Substitutions in a minibinder against a universal stress protein

The target is a universal stress protein from Pseudomonadota: MYQLIIAALDGSSNSDKALREAIRIAKFSKASLTLFHIASLRDLAVEGVGLLGTHELHDQAFRDGNRVLEQARKQAVEAGVEQVQIHMAESWDGGADMAELLVRYADSHNADLVVLGTHGRSGIAHLLLGSFAQNLLRRANCPVMVLRSEQSEFGQAE

The starting binder has 64 residues: MKFIVEKTPEGYAVATFIPKGETKPTQLIFSPLFSLEFIRGYLQYVAAENDSTLDEAALDPLLQ

This is the structural model for those sequences.
Amino acid sequence: MYQLIIAALDGSSNSDKALREAIRIAKFSKASLTLFHIASLRDLAVEGVGLLGTHELHDQAFRDGNRVLEQARKQAVEAGVEQVQIHMAESWDGGADMAELLVRYADSHNADLVVLGTHGRSGIAHLLLGSFAQNLLRRANCPVMVLRSEQSEFGQAE
Amino acid sequence: MKFIVEKTPEGYAVATFIPKGETKPTQLIFSPLFSLEFIRGYLQYVAAENDSTLDEAALDPLLQ
């Protein structure tokens, strides 16, 4: 039975679906749930936020990440998960660096499971995953479950 | 509810289904470190939450 589950969240719709799956598993297993977010400082610096200095960049990243994590915490608590924790990490690089941060966290905390969502086109991209998810699946030392769902462009045909 | 389950050459288990009330499929990708018993139990749980049951024959591709 799993004791510690990590849900990797970025606030996207696939991230929200992955959160629901992580909550289900946490309740099923009576496990502790860590809500994990990585603030991408590279993206903020590219957008010109770097003119505000390093402190302002960190403040922006933490405000955005905290919003994601607090919304997710509220949802997990309301769903009945008894032990919910949040964690935020920072990355200056792309998905490979972000995956390494999560793997190191998971290893250091003896996580039993990592759950994440990813974007992708069903039937076209096959198992083409973004850099973060692909690197995580390759490098993780614990079970990883990836939830992949396509936006409902076909639902309007009804 | 139907689950389409397959095993990739890399050893991943991939379960595809359409959640109740949705029109787009959802895929759950399980890395090779998952046990069959966990996958079975979890898919049974997902089916029950969608007012359905798991057809055990769907898991046959994972029995190899």

The binder's third strand pairs with the target strand from Val144 to Arg148. The following binder loop covers target Pro143, and the binder's first helix faces target Glu21, Arg24 and Ile25. Residues numbered above 100 are always the target's.

All structures and binding effects here are computed, not measured. Each variant is built on and compared with the reference, meaning the best design so far.

1. Glu22→Asp and Thr23→Ser alter binder loop residues that have no lasting contact with the target. The substitutions are predicted to be neutral with respect to affinity. Neither new residue engages the target either, which probably explains the result, and the starting design remains the reference.

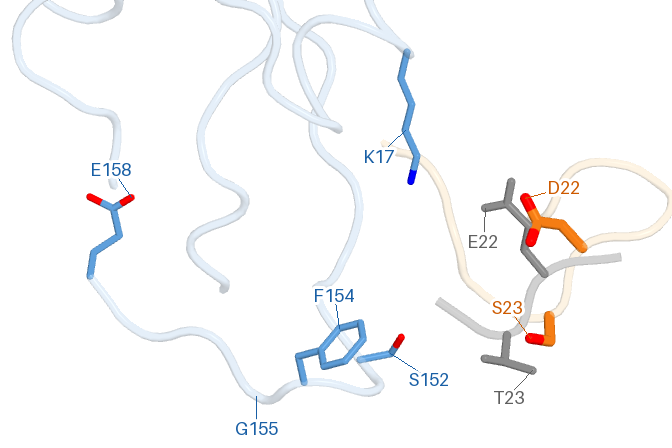
Glu22→Asp and Thr23→Ser, with old side chains gray, new ones orange, and target residues including Ser152 and Phe154 blue. In every panel, a dashed line is a polar contact in that particular model; the text goes by what most predictions agree on, which may be fewer bonds.

2. Lys24→Gln changes a loop residue lying against Glu153, and Phe30→Tyr a strand residue resting on Met145. Incorporating both is not expected to alter affinity. Binder Gln24 only grazes Glu150, while Tyr30 still meets Met145, so either ring seems to serve.

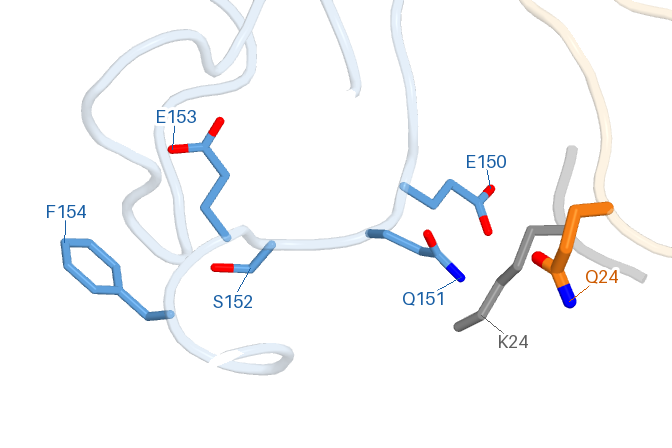
Lys24→Gln with target residues Glu150 through Phe154.

3. Lys24→Glu replaces the same neighbor of Glu153, and Phe34→Tyr modifies a loop ring touching target Tyr2, Leu113, Pro143, Val144 and Met145. With these, the binder is predicted to bind less avidly. Its Tyr34 retains only Pro143, and its Glu24 lies against Glu150 and Gln151. A hydroxyl beside a nonpolar patch could be responsible, as could the neighboring acids.

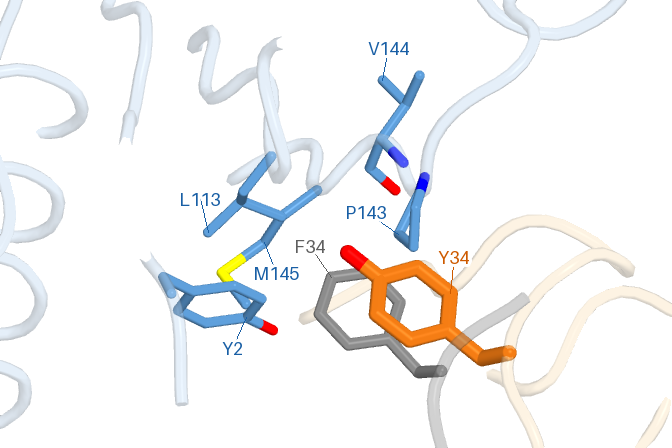
Phe34→Tyr with target Tyr2, Leu113, Pro143 and Met145.

4. Ser31→Asn sits just past the third strand, where serine touches Val144 and hydrogen-bonds to its backbone. The substitution greatly enhances predicted affinity and gives a new reference. Binder Asn31 keeps those interactions, adds a hydrogen bond to the Cys142 backbone, and contacts Leu137 and Pro143. Nearby, binder Ile29 gains Leu129 and Leu137. The longer amide probably reaches backbone that serine cannot, securing this end of the strand pair.

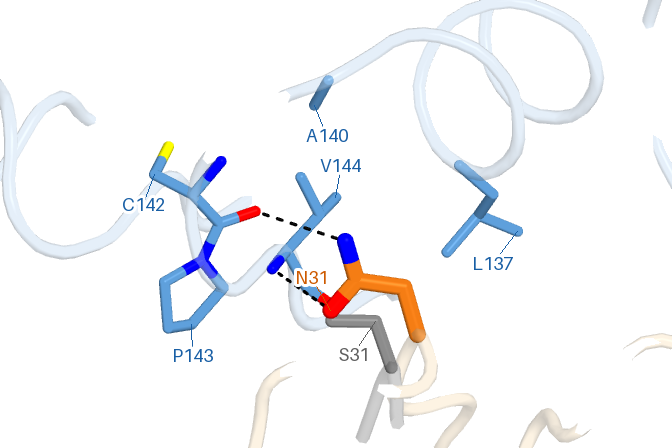
Ser31→Asn with target Leu137, Cys142, Pro143 and Val144.

5. Tyr12→Trp replaces a second-strand residue that touches Leu137 and hydrogen-bonds to the Arg138 backbone, and Pro25→Tyr a loop residue skimming Arg148 through Glu150. Incorporating them leaves computed affinity about the same. Binder Trp12 trades the hydrogen bond for contact with Leu129, and Tyr25 makes a backbone bond with Glu150. Gains and losses may cancel.

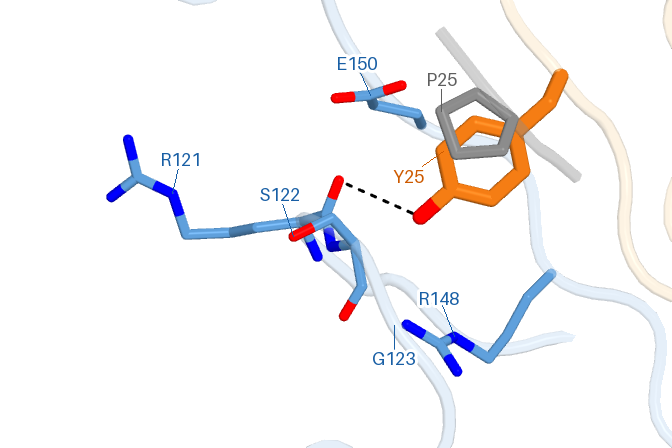
Pro25→Tyr with target Ser122, Arg148 and Glu150.

6. Glu22→Ala removes a side chain now hydrogen-bonded to Gln151, and Leu33→Ala shortens a loop residue covering Asn141, Cys142 and Pro143. With both, the binder is expected to bind far less avidly. Its Ala22 hardly reaches Gln151, and Ala33 touches only Pro143. Uncovering the target loop is a plausible cause, although this pair alone cannot separate the effects.

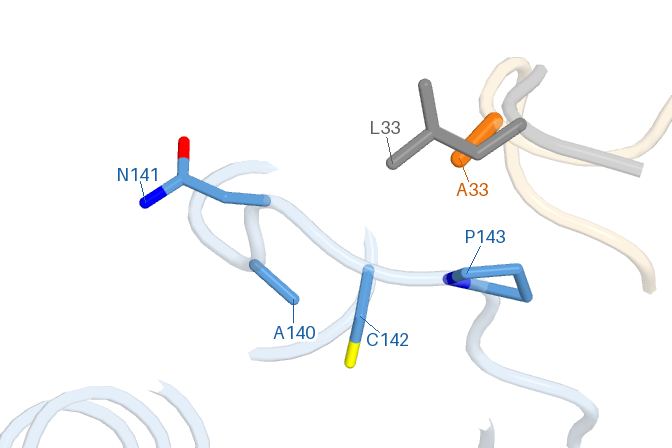
Leu33→Ala with target residues Ala140 through Pro143.

7. Tyr12→Asp replaces the ring contacting Leu137 and Arg138, and Phe34→Val the ring on Leu113 and Pro143 through Met145. The substitutions enhance predicted affinity, and both are carried forward. Binder Asp12 forms a salt bridge with Arg138, Val34 touches only Pro143, and binder Phe38 picks up target Ile25. The charge pair may outweigh the lost packing while valine keeps the spot nonpolar, but neither change is tested alone.

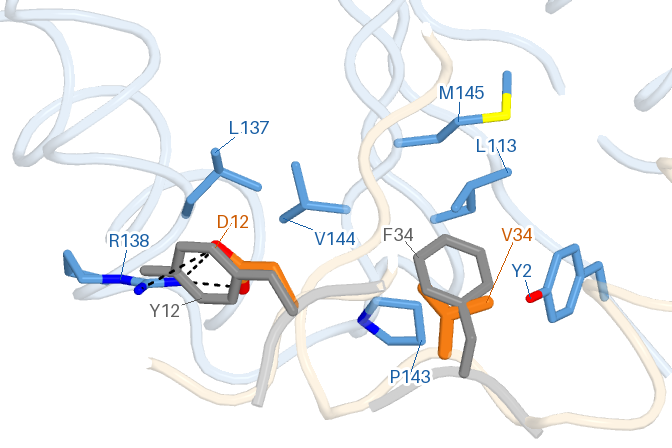
Tyr12→Asp and Phe34→Val with target Leu137, Arg138, Pro143 and Met145.

8. Gln27→Glu changes a third-strand residue that meets Arg148 through backbone pairing, packing and a further hydrogen bond. Incorporating it is not predicted to alter affinity. Binder Glu27 keeps the pairing and forms a salt bridge with Arg148, perhaps exchanging one polar interaction for another of similar worth.

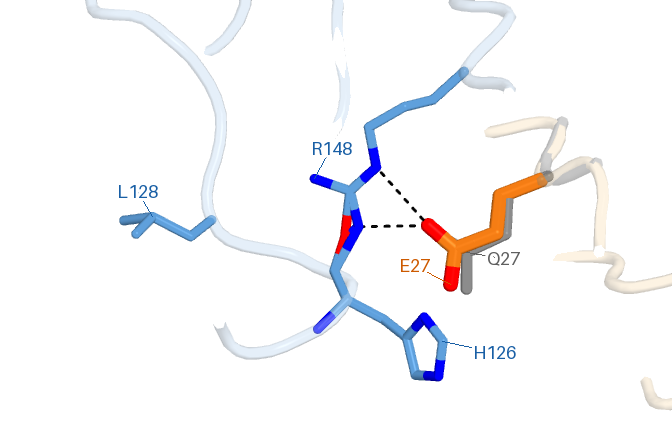
Gln27→Glu with target His126, Leu128 and Arg148.

9. Gln27→Asp changes that same partner of Arg148, while Tyr42→Glu replaces a helix residue that hydrogen-bonds to target Glu21 and touches target Ile25 and Met145. With these, the binder is predicted to bind more avidly and becomes the reference. Its Asp27 adds a salt bridge to Arg148, contact with Ser122 and a hydrogen bond to the Gly123 backbone. Its Glu42 keeps Met145 and pairs with target Arg24, despite lying near target Glu21. Matching the arginines may help, though the credit cannot be divided.

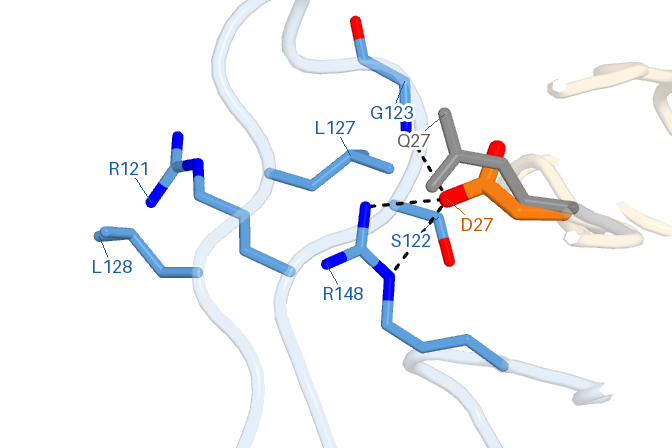
Gln27→Asp with target Ser122, Gly123 and Arg148.

10. Glu22→Ala again trims the partner of Gln151, this time with Leu33→Met over Asn141 through Pro143. The substitutions are neutral with respect to computed affinity. Binder Met33 preserves leucine's contacts, while Ala22 largely lets go of Gln151. This suggests that the loss in variant 6 comes mainly from shortening Leu33.

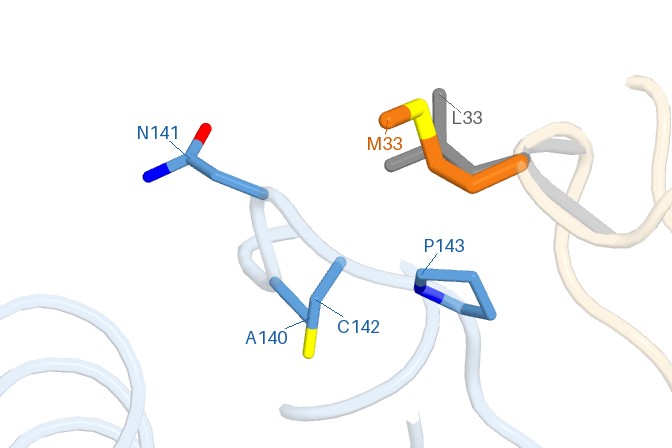
Leu33→Met with target Asn141, Cys142 and Pro143.

11. Thr8→Ile alters a first-strand residue that touches Leu127 in the starting design but has no stable contact in the reference. Incorporating it is expected to leave affinity unchanged. Isoleucine finds no lasting partner either, so its extra nonpolar surface apparently goes unused.

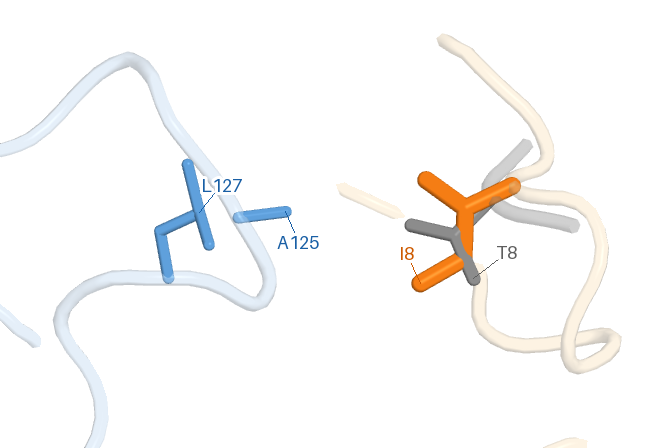
Thr8→Ile with target Ala125 and Leu127.

12. Lys24→Thr changes a residue now contacting Glu150 and Gln151, and Ile29→Val shortens a strand residue nestled among Leu127, Leu129, Leu137 and Val146. With both, the modelled binder may well bind just as before. Its Thr24 still touches Glu150, and Val29 keeps Leu137 and the backbone bond to Val146, which may be enough.

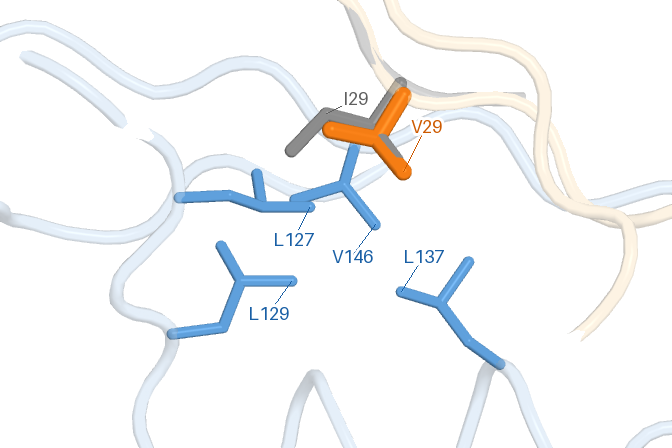
Ile29→Val with target Leu127, Leu129, Leu137 and Val146.

13. Pro25→Ser replaces a proline now resting on Ser122 and bonded to it through the backbone, and Val34→Lys a valine on Pro143. The substitutions sharply reduce predicted affinity. Binder Ser25 makes only glancing contacts, Lys34 stays on Pro143, and backbone bonds from binder Glu10 to Arg138 and Lys24 to Gln151 disappear. A looser loop, a charge beside the nonpolar patch, or both could explain it.

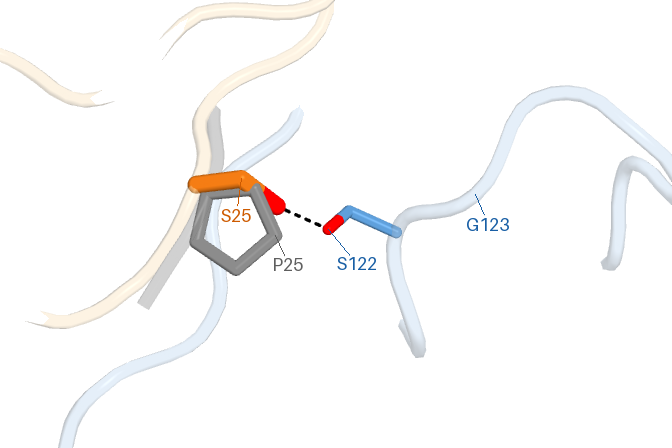
Pro25→Ser with target Ser122 and Gly123.

14. Glu10→Tyr alters a loop residue contacting Arg138, and Asp27→Phe removes the acid engaging Ser122, Gly123 and Arg148. Incorporating them is not predicted to alter affinity. Binder Tyr10 loses regular contact, while Phe27 keeps the backbone pairing and lies against Arg148 and Glu150. Ring packing may make up for the salt bridge.

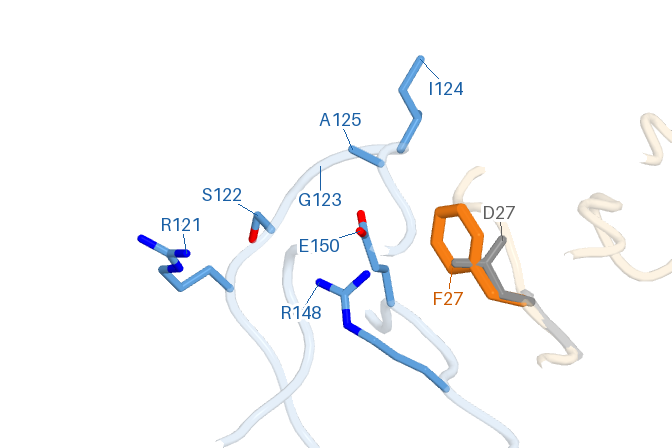
Asp27→Phe with target Ser122, Gly123, Arg148 and Glu150.

15. Asp27→Pro changes the strand partner of Arg148, and Leu33→Asp the cover over Asn141 through Pro143. With these, the binder is expected to bind much less avidly. Its Pro27 still touches Arg148 but loses the backbone pairing and salt bridge, and Asp33 loses Asn141. Proline has no amide hydrogen to donate and aspartate is short and charged, so both may contribute.

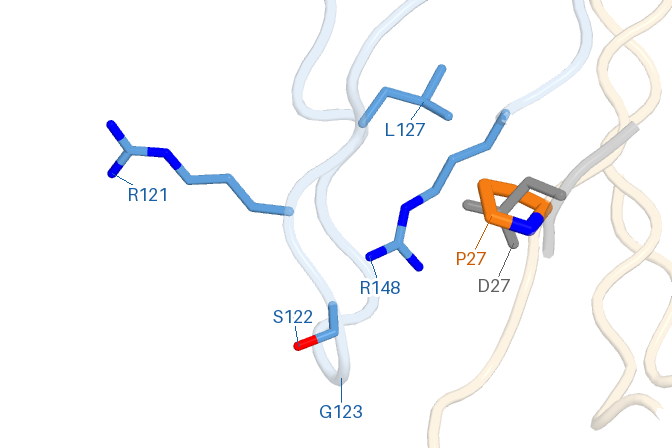
Asp27→Pro with target Ser122, Gly123 and Arg148.

16. Ile29→Tyr enlarges the residue among Leu127, Leu129, Leu137 and Val146, and Asn31→Val removes the amide bonded to the Cys142 and Val144 backbone. The substitutions greatly reduce predicted affinity. No reliable binding geometry emerges, so contacts cannot explain the loss. Tyrosine may crowd the leucines, and valine's side chain cannot hydrogen-bond.

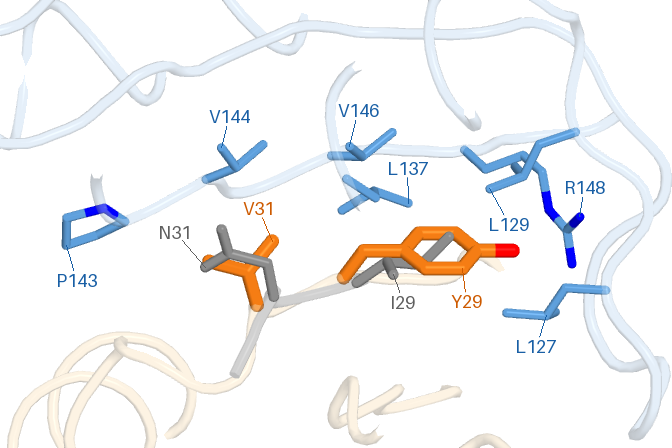
Ile29→Tyr and Asn31→Val, overlaid on the reference pose, with target Leu127, Leu137, Val144 and Val146.

17. Asp27→Tyr puts a ring at the position contacting Ser122, Gly123 and Arg148, and Leu33→Trp puts another over Asn141 through Pro143. Incorporating both leaves computed affinity about level. Binder Tyr27 retains the backbone pairing and leans on Arg148 and Glu150. Trp33 keeps leucine's contacts and hydrogen-bonds to the Ala140 backbone. Both positions appear to have room for bulk.

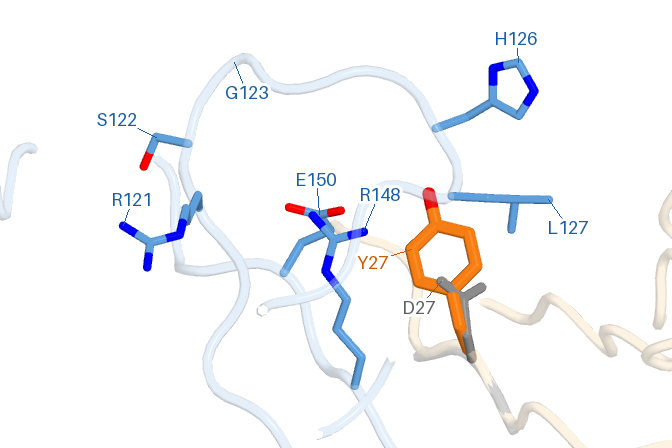
Asp27→Tyr with target Ser122, Arg148 and Glu150.

18. Ile18→Val trims a loop residue with no persistent target contact, and Asp27→Glu lengthens the acid beside Ser122, Gly123 and Arg148. With these, the binder is predicted to bind much as before. Its Glu27 keeps the backbone bond and salt bridge with Arg148 but gives up Ser122 and Gly123, suggesting that those contacts are dispensable.

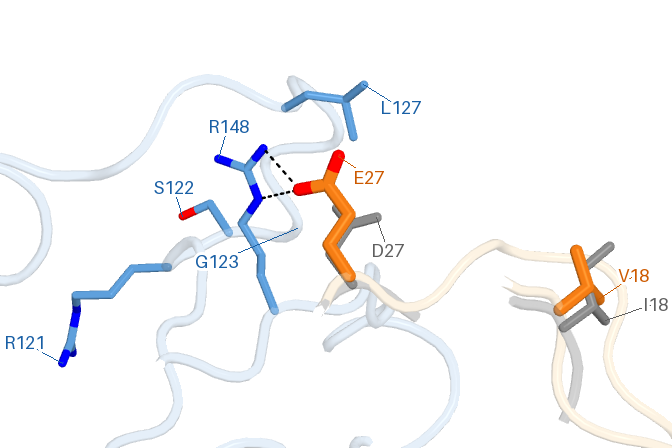
Ile18→Val and Asp27→Glu with target Ser122, Gly123 and Arg148.

19. Thr26→Gln changes a third-strand residue resting on Leu147. The substitution is neutral with respect to predicted affinity. Binder Gln26 touches Ser149 instead, and the preceding loop shifts its contacts around Glu150 through Ser152, probably an even trade.

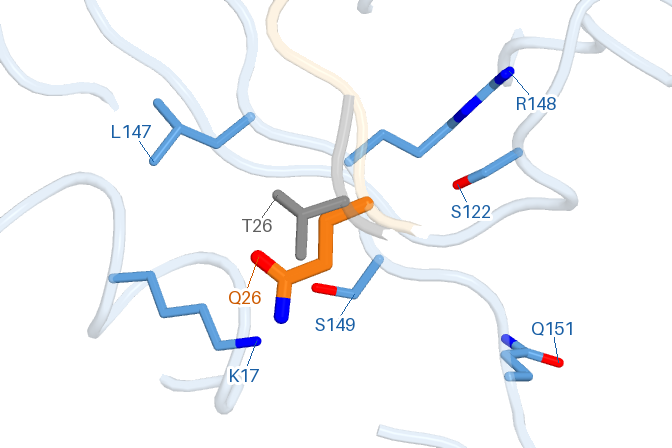
Thr26→Gln with target Leu147, Ser149 and Gln151.

The best design overall is variant 9, which carries Tyr12→Asp, Gln27→Asp, Ser31→Asn, Phe34→Val and Tyr42→Glu. Its interface is modelled with confidence, and it is predicted to bind far better than the starting design.

Its sequence is: MKFIVEKTPEGDAVATFIPKGETKPTDLIFNPLVSLEFIRGELQYVAAENDSTLDEAALDPLLQ

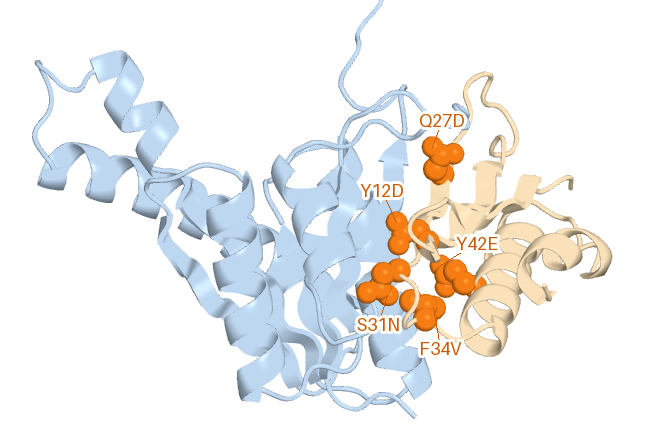
The whole final complex, with the target pale blue, the binder pale orange and side chains that differ from the start as orange spheres.

For this target, the predictions favor a binder strand that pairs with Arg148, Val146 and Val144 through binder positions 27, 29 and 31. Asn31 has the clearest support, with its amide reaching the target backbone. Position 29 suits a branched aliphatic residue, isoleucine or valine, facing the target's leucines. Position 27 accepts acids or aromatic rings as long as the backbone pairing survives.

In the following binder loop, the predictions favor a sizable hydrophobic residue at 33 (leucine, methionine or tryptophan) and a nonpolar one at 34, where valine suffices. They also favor acids at binder positions 12 and 42, opposite target Arg138 and Arg24, although each is tested only alongside another change. The substitutions tried at binder positions 8, 18, 23 and 26 make little computed difference.

The predictions disfavor proline at 27, alanine or aspartate at 33, tyrosine or lysine at 34, serine at 25, and tyrosine at 29 combined with valine at 31. All of these come from paired substitutions, so the cost of each alone remains an inference.